# Designing a minibinder for Darcynin from Mesoterricola

Target sequence: MKYMVVMTMKFSSAWLAMPREQRNRFNETRLGPILGRYQERVRLRFFDAEAFRADVSDFVLFEFEDPKDYYFLMEELRDTELFTQDWITVKDLFLGIEGGYREFEKEMQHE

Starting minibinder: MSLEDMKTVEEAAEYLDEVIDEFVEKMFAYFRARRELGLDDPRTREARREMMAAYREVQKVALYALLGPSEQGRRFLAQ

The two are predicted to dock like this:
Amino acid sequence: MKYMVVMTMKFSSAWLAMPREQRNRFNETRLGPILGRYQERVRLRFFDAEAFRADVSDFVLFEFEDPKDYYFLMEELRDTELFTQDWITVKDLFLGIEGGYREFEKEMQHE
Amino acid sequence: MSLEDMKTVEEAAEYLDEVIDEFVEKMFAYFRARRELGLDDPRTREARREMMAAYREVQKVALYALLGPSEQGRRFLAQ
Repeated sequence: MKYMVVMTMKFSSAWLAMPREQRNRFNETRLGPILGRYQERVRLRFFDAEAFRADVSDFVLFEFEDPKDYYFLMEELRDTELFTQDWITVKDLFLGIEGGYREFEKEMQHE
Repeated sequence: MSLEDMKTVEEAAEYLDEVIDEFVEKMFAYFRARRELGLDDPRTREARREMMAAYREVQKVALYALLGPSEQGRRFLAQ
């Protein structure tokens, strides 16, 4: 079963006030290594949404087959300054299942 | 069991896996009821309510992984 979590968020003024160099360094040295360790287990796609919504600056798609891998990745992200310093606020989270009705049809074929 | 009972990251990760499995079971039960009984049948409506309750638990656990006992996390889980 393939899952997707969609997470919407808003970056804080504290993050936006940081020099771009500092933000890039954080992404490269702190965030990137964490995401890289999970890249074959939890696939991320990151989207800028600020031009479209005032209350949401970005959203992220987390694609995974094993919910435990999602949980472990989230725990590691929780320990970064993004969340310990409230650089971002989560606005909403929802789960989807790729082809969920098709998976149900497969289950029914065994009856 | 609840999030507050979890002692380790491994236990909490297993709980997310369990609540997602429960949601999938309820989702399949809803799809079956809708197909066999129709959208308006009281049993189909109950299956949908059970599916949605299981879904809400998935959301809570999935957010707790990222926000945990933080003030942001507590506020979101209280909704």

All structures and binding outcomes here are computed, and none has been measured.

## 1. Ala62 and Ala65

What happens if the binder's Ala62 goes to Tyr and Ala65 to Gln?

Prediction: Binding is expected to weaken, so the starting design remains the parent sequence. In helix 2, Tyr62 reaches target Phe94 but loses the backbone hydrogen bond to target Tyr70. Gln65 adds hydrogen bonds, including one to target Glu75, while neighbouring binder residues lose theirs. Larger side chains may disturb a close fit.

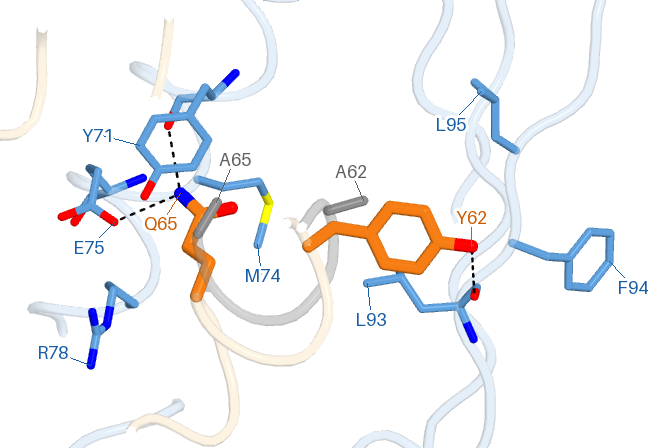
Ala62 to Tyr and Ala65 to Gln near target Tyr71, Glu75 and Leu93, with old side chains gray, new ones orange and target residues blue. Only one of the repeated predictions is pictured each time, with dashes for its possible hydrogen bonds; the text goes by what most predictions agree on, which may be fewer bonds.

## 2. Ile20 and Gln59

What about Ile20 to Val with Gln59 to Arg?

Prediction: The pair is predicted to strengthen binding and becomes the parent sequence. Val20, in helix 1, still touches target Tyr3 and Pro67 but no longer Leu95. Arg59, in helix 2, keeps a hydrogen bond to the backbone of target Leu93 and adds a salt bridge with target Asp92. That charge pairing is a plausible, though unisolated, source of the gain.

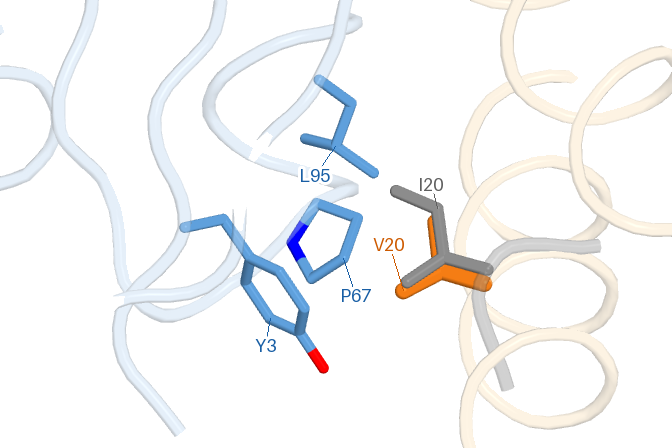
Ile20 to Val beside target Tyr3, Pro67 and Leu95.

## 3. Leu16 and Leu66

How do Leu16 to Phe and Leu66 to Pro fare?

Prediction: This variant is superior by the score, and both edits are kept. Phe16 meets the same target residues as the leucine, Pro67, Tyr70 and Tyr71, and its ring may suit their rings better. Pro66 holds target Met74 and Phe83 but gives up Met7 and Leu77, while the binder's Ala65 gains a backbone hydrogen bond to target Arg78.

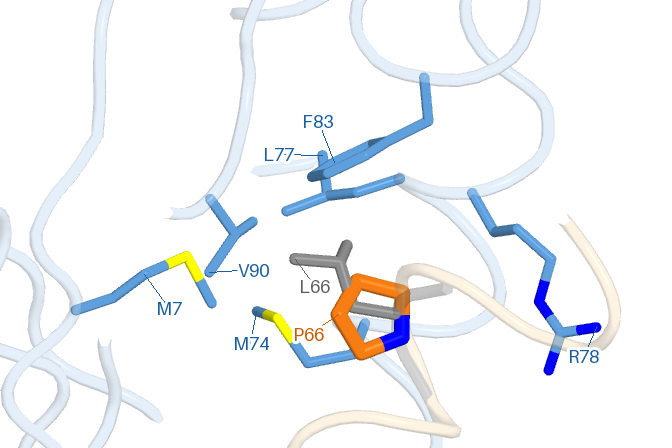
Leu66 to Pro near target Met7, Met74, Leu77 and Phe83.

## 4. Ala12, Asp17, Phe31 and Ala65

What follows from Ala12 to Met, Asp17 to Asn, Phe31 to Ser and Ala65 to Asp?

Prediction: Modelled binding weakens sharply. Met12 still lies against target Tyr71, but Asn17 loses the salt bridge with target Lys68, which the binder's Glu14 takes up. Ser31 loses target Tyr101, and Asp65 makes no lasting contact where alanine met target Tyr71 and Met74. Polar groups probably suit these last two hydrophobic sites poorly.

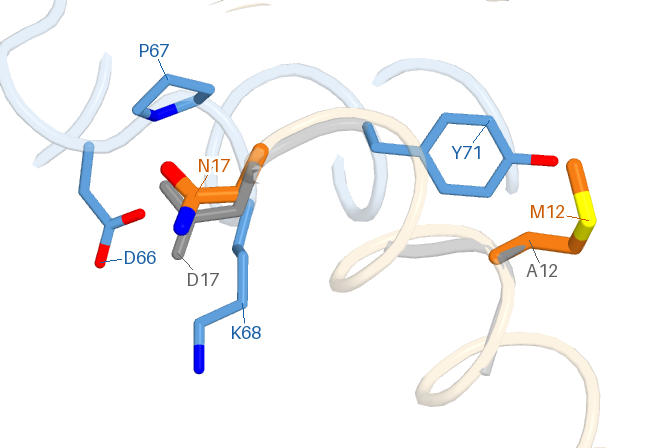
Asp17 to Asn and Ala12 to Met near target Asp66, Lys68 and Tyr71.

## 5. Val24, Phe31, Ala62 and Pro66

What do Val24 to Met, Phe31 to Leu, Ala62 to Trp and Pro66 to Trp do?

Prediction: The variant is far inferior by the score. Its placement on the target is too uncertain to read contacts from. Tryptophans may crowd the places where Ala62 met target Tyr70 and Leu93 and Pro66 met target Met74 and Phe83.

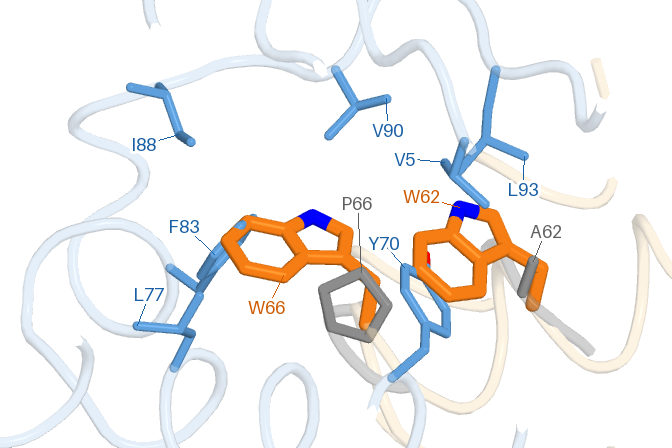
Pro66 to Trp and Ala62 to Trp, laid onto the parent's pose near target Tyr70, Phe83 and Leu93.

## 6. Ala13 and Ala65

How does the design respond to Ala13 to Val and Ala65 to Ser?

Prediction: The edits are predicted to weaken binding greatly. Val13 keeps alanine's target partners, Lys68, Tyr71 and Phe72. Ser65 hydrogen bonds to target Glu75 but leaves Tyr71 and Met74. The binder's Val9 and Val61 also lose target Tyr71, suggesting that a new hydrogen bond cannot repay poorer packing around this ring.

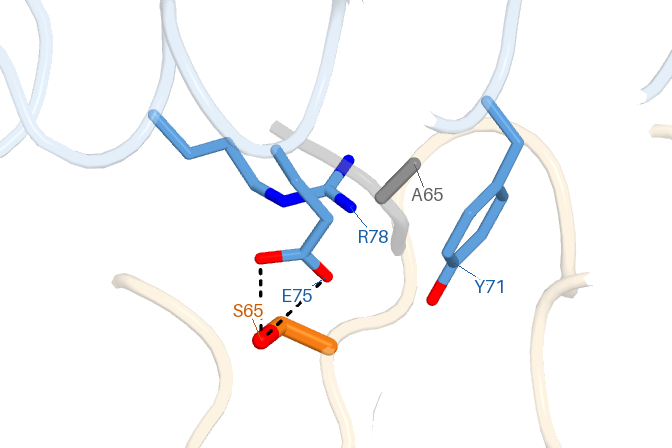
Ala65 to Ser near target Tyr71, Glu75 and Arg78, with the old binder laid onto the new pose.

## 7. Ala12, Leu63, Gln72 and Phe76

What comes of Ala12 to Gln, Leu63 to Gly, Gln72 to Val and Phe76 to Ile?

Prediction: The result is much inferior by the score. Gln12 gains a hydrogen bond to target Tyr71, but Gly63 only grazes target Leu93. In helix 3, Ile76 shifts from target Val90 to Leu93, and Val72 loses glutamine's hydrogen bonds to target Asp86 and the backbone of Ile88 and Val90. The hold on this strand probably loosens.

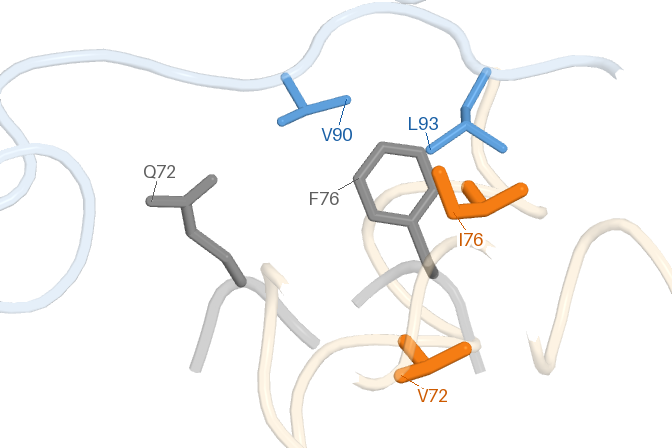
Gln72 to Val and Phe76 to Ile near target Val90 and Leu93, with the old binder laid onto the new pose.

## 8. Ala62 and Gln72

What is the effect of Ala62 to Val with Gln72 to Met?

Prediction: Expected binding weakens. Val62 preserves the contacts with target Tyr70 and Leu93, although the binder's Ala65 loses its bond to target Arg78. Met72 rests against target Thr89 and Val90 but cannot reproduce glutamine's hydrogen bonds, a likely cost.

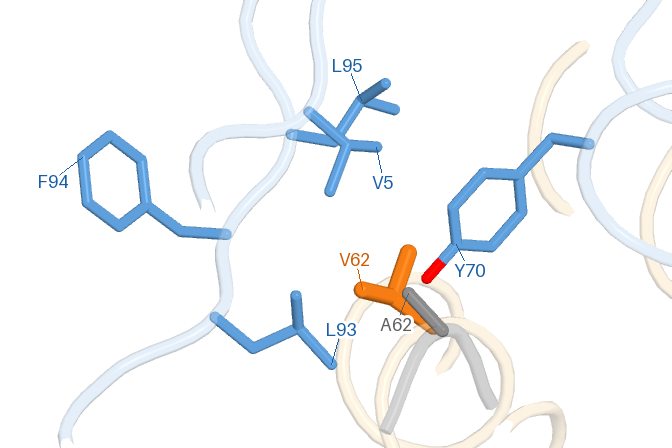
Ala62 to Val beside target Tyr70, Leu93 and Phe94.

## 9. Arg34 and Leu67

Where do Arg34 to His and Leu67 to Met leave the design?

Prediction: It is inferior by the score. Arg34 only brushed target Tyr101, and His34 has no stable partner. Met67 meets target Phe83 and Val90 just as leucine did. These contacts do not explain the decline.

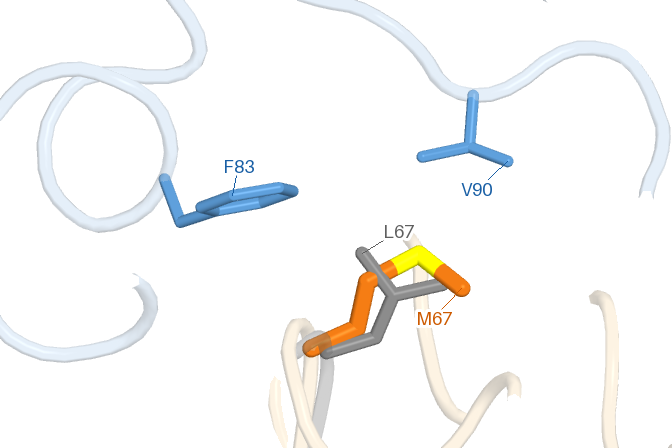
Leu67 to Met beside target Phe83 and Val90.

## 10. Phe28, Arg32, Ala65 and Phe76

How do Phe28 to Tyr, Arg32 to Glu, Ala65 to Tyr and Phe76 to Lys combine?

Prediction: They are predicted to weaken binding substantially. In helix 1, Tyr28 loses target Glu103, and Glu32 reverses the charge that paired with target Glu111. Tyr65 keeps only target Tyr71, Lys76 leaves target Val90, and the binder's Ala62 loses packing too. The blame cannot be narrowed to one edit.

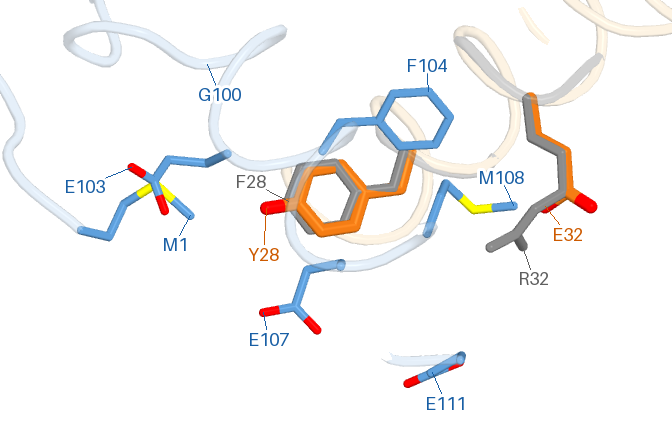
Phe28 to Tyr and Arg32 to Glu near target Glu103, Phe104 and Glu111.

## 11. Ala12, Asp17, Gly73 and Phe76

What happens with Ala12 to Arg, Asp17 to Glu, Gly73 to Phe and Phe76 to Leu?

Prediction: Computed binding strengthens, and all four edits join the parent sequence. Arg12 adds a hydrogen bond to target Tyr71 and a salt bridge with Glu75, which may outweigh its closeness to the target's like-charged Arg78. Glu17 preserves the salt bridge with target Lys68, and Leu76 touches target Lys91 as well as Val90. Phe73, like the glycine, makes no lasting target contact.

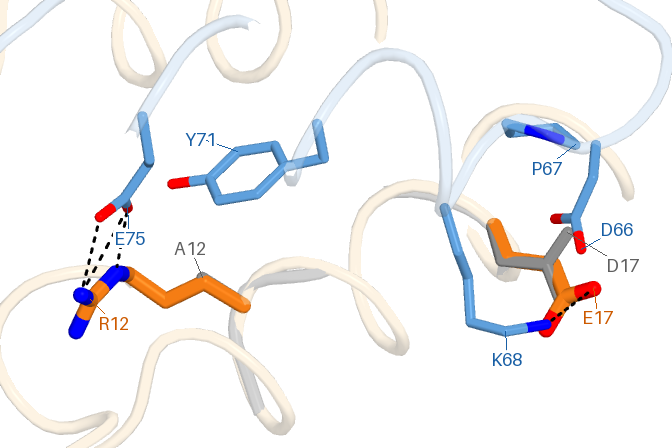
Asp17 to Glu and Ala12 to Arg near target Lys68, Tyr71 and Glu75.

## 12. Val61 and Gln72

What about Val61 to Ser with Gln72 to Phe?

Prediction: This pair is far inferior by the score. Ser61 scarcely reaches target Tyr71, against which valine rested. Phe72 loses all of glutamine's bonds and finds no replacement partner. The binder's Leu67 and Leu76 also lose target Phe83 and Val90 respectively, consistent with a lost anchor nearby.

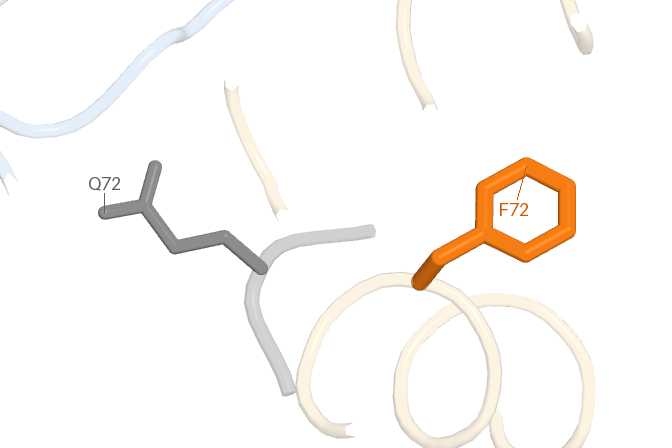
Gln72 to Phe, with the old binder laid onto the new pose and no target residue close enough to draw.

## 13. Phe16 and Leu67

What do Phe16 to Val and Leu67 to Val bring?

Prediction: A large weakening of binding is predicted. Val16 keeps target Tyr71 but loses Pro67 and Tyr70, while Val67 keeps target Val90 but loses Phe83. Valine seems too short to span either hydrophobic site.

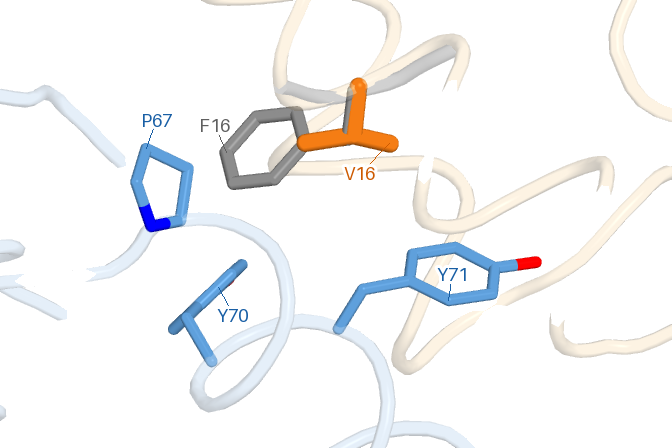
Phe16 to Val beside target Pro67, Tyr70 and Tyr71.

## 14. Arg12 and Ala62

How does Arg12 to Lys with Ala62 to Gln compare?

Prediction: It is inferior by the score. Lys12 retains the salt bridge with target Glu75 but not the hydrogen bond to Tyr71. Gln62 extends to target Phe94, while the binder's Tyr55 and Val58 lose target Leu95. The longer side chain at 62 may push that part of helix 2 away.

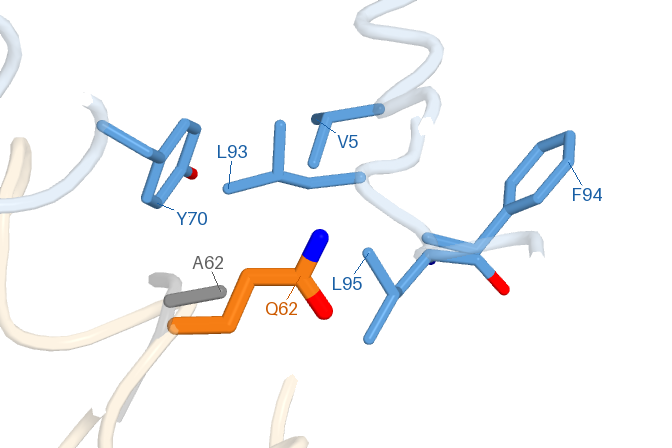
Ala62 to Gln near target Tyr70, Phe94 and Leu95.

## 15. Val58 and Ala65

What follows from Val58 to Ala and Ala65 to Phe?

Prediction: Modelled binding becomes much weaker. Ala58 hardly reaches target Leu95. Phe65 adds target Tyr70 but loses the backbone bond to Arg78, and the binder's Arg12 and Phe16 each lose an interaction with target Tyr71. The new ring may disrupt the fit around that tyrosine.

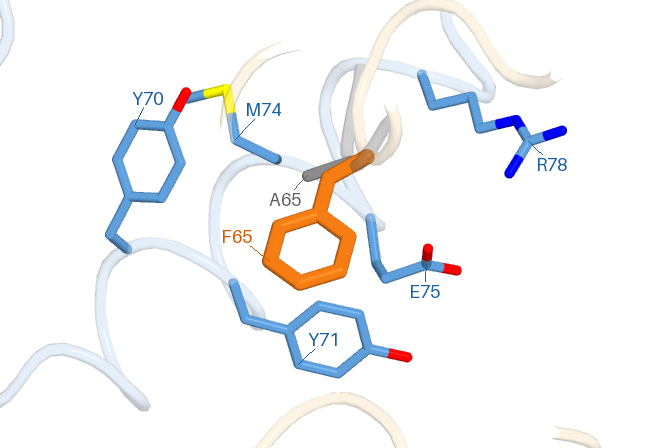
Ala65 to Phe among target Tyr70, Tyr71, Met74 and Arg78.

## 16. Arg12, Phe31, Tyr55 and Gln72

What results from Arg12 to Gln, Phe31 to Trp, Tyr55 to Leu and Gln72 to Tyr?

Prediction: The set is predicted to weaken binding. Trp31 adds target Gly100, but Gln12 forfeits the salt bridge with target Glu75, and Leu55 loses tyrosine's packing and hydrogen bond at target Leu95. Tyr72 still bonds to the backbone of target Val90, but not to Asp86 or Ile88. The polar losses probably outweigh the added packing.

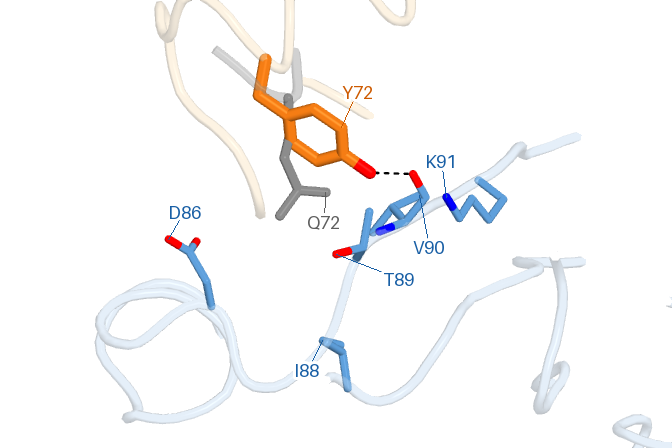
Gln72 to Tyr near target Asp86, Ile88, Thr89 and Val90.

## 17. Met1, Glu17, Phe23 and Pro66

How do the binder edits Met1 to Arg, Glu17 to Ala, Phe23 to Val and Pro66 to Ile fare?

Prediction: Expected binding is about unchanged, and the parent sequence stays. Position 1 remains without a stable partner. Ala17 drops the salt bridge with target Lys68, but the binder's Glu14 supplies one. Val23 loses target Ile97, while Ile66 adds target Met7 and Leu77. Gains and losses may cancel.

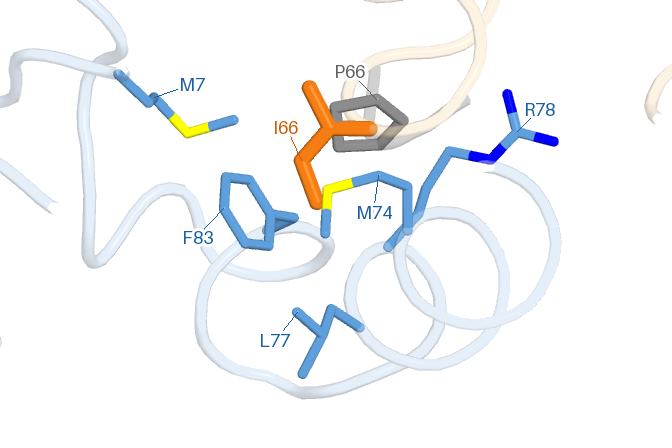
Pro66 to Ile near target Met7, Met74, Leu77 and Phe83.

## What this target wants

The best design is variant 11, far superior to the start by the score, with a confidently modelled interface. It carries Ala12 to Arg, Leu16 to Phe, Asp17 to Glu, Ile20 to Val, Gln59 to Arg, Leu66 to Pro, Gly73 to Phe and Phe76 to Leu.

Its sequence: MSLEDMKTVEERAEYFEEVVDEFVEKMFAYFRARRELGLDDPRTREARREMMAAYREVRKVALYAPLGPSEQFRRLLAQ

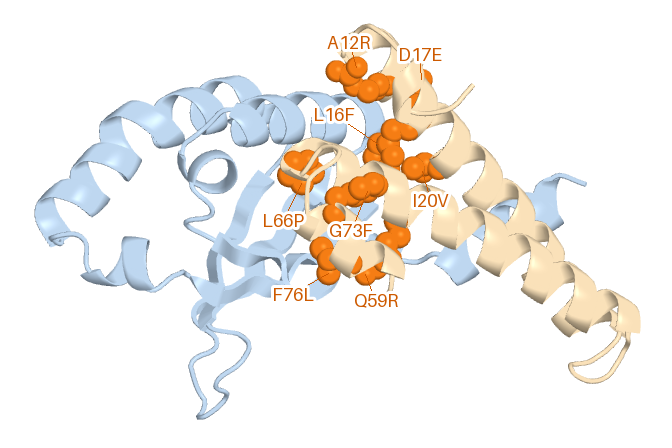
The whole final complex, with the target pale blue, the binder pale orange and side chains that differ from the start as orange spheres.

Since edits always came in groups, preferences at single positions are inferences. The predictions favor close hydrophobic packing around target Tyr70 and Tyr71, using the binder's Phe16 and Val61, with small alanines at 62 and 65. Every variant replacing either alanine fared worse.

Along the target's strand residues, the predictions favor Gln72 for hydrogen bonds, Tyr55 and Val58 against target Leu95, and leucines at 63, 67 and 76. Binder position 66 accommodates proline or an aliphatic side chain. The binder's Phe28 and Phe31 cover target Phe104, though their roles are less clearly tested.

Favored charges are complementary: binder Arg12 with target Glu75, Arg59 with Asp92, Arg32 with Glu111, and a binder acid near target Lys68. The predictions argue against bulk at 62, bulk or polarity at 65, valine at 16 and 67, and hydrophobic or aromatic substitutes for Gln72.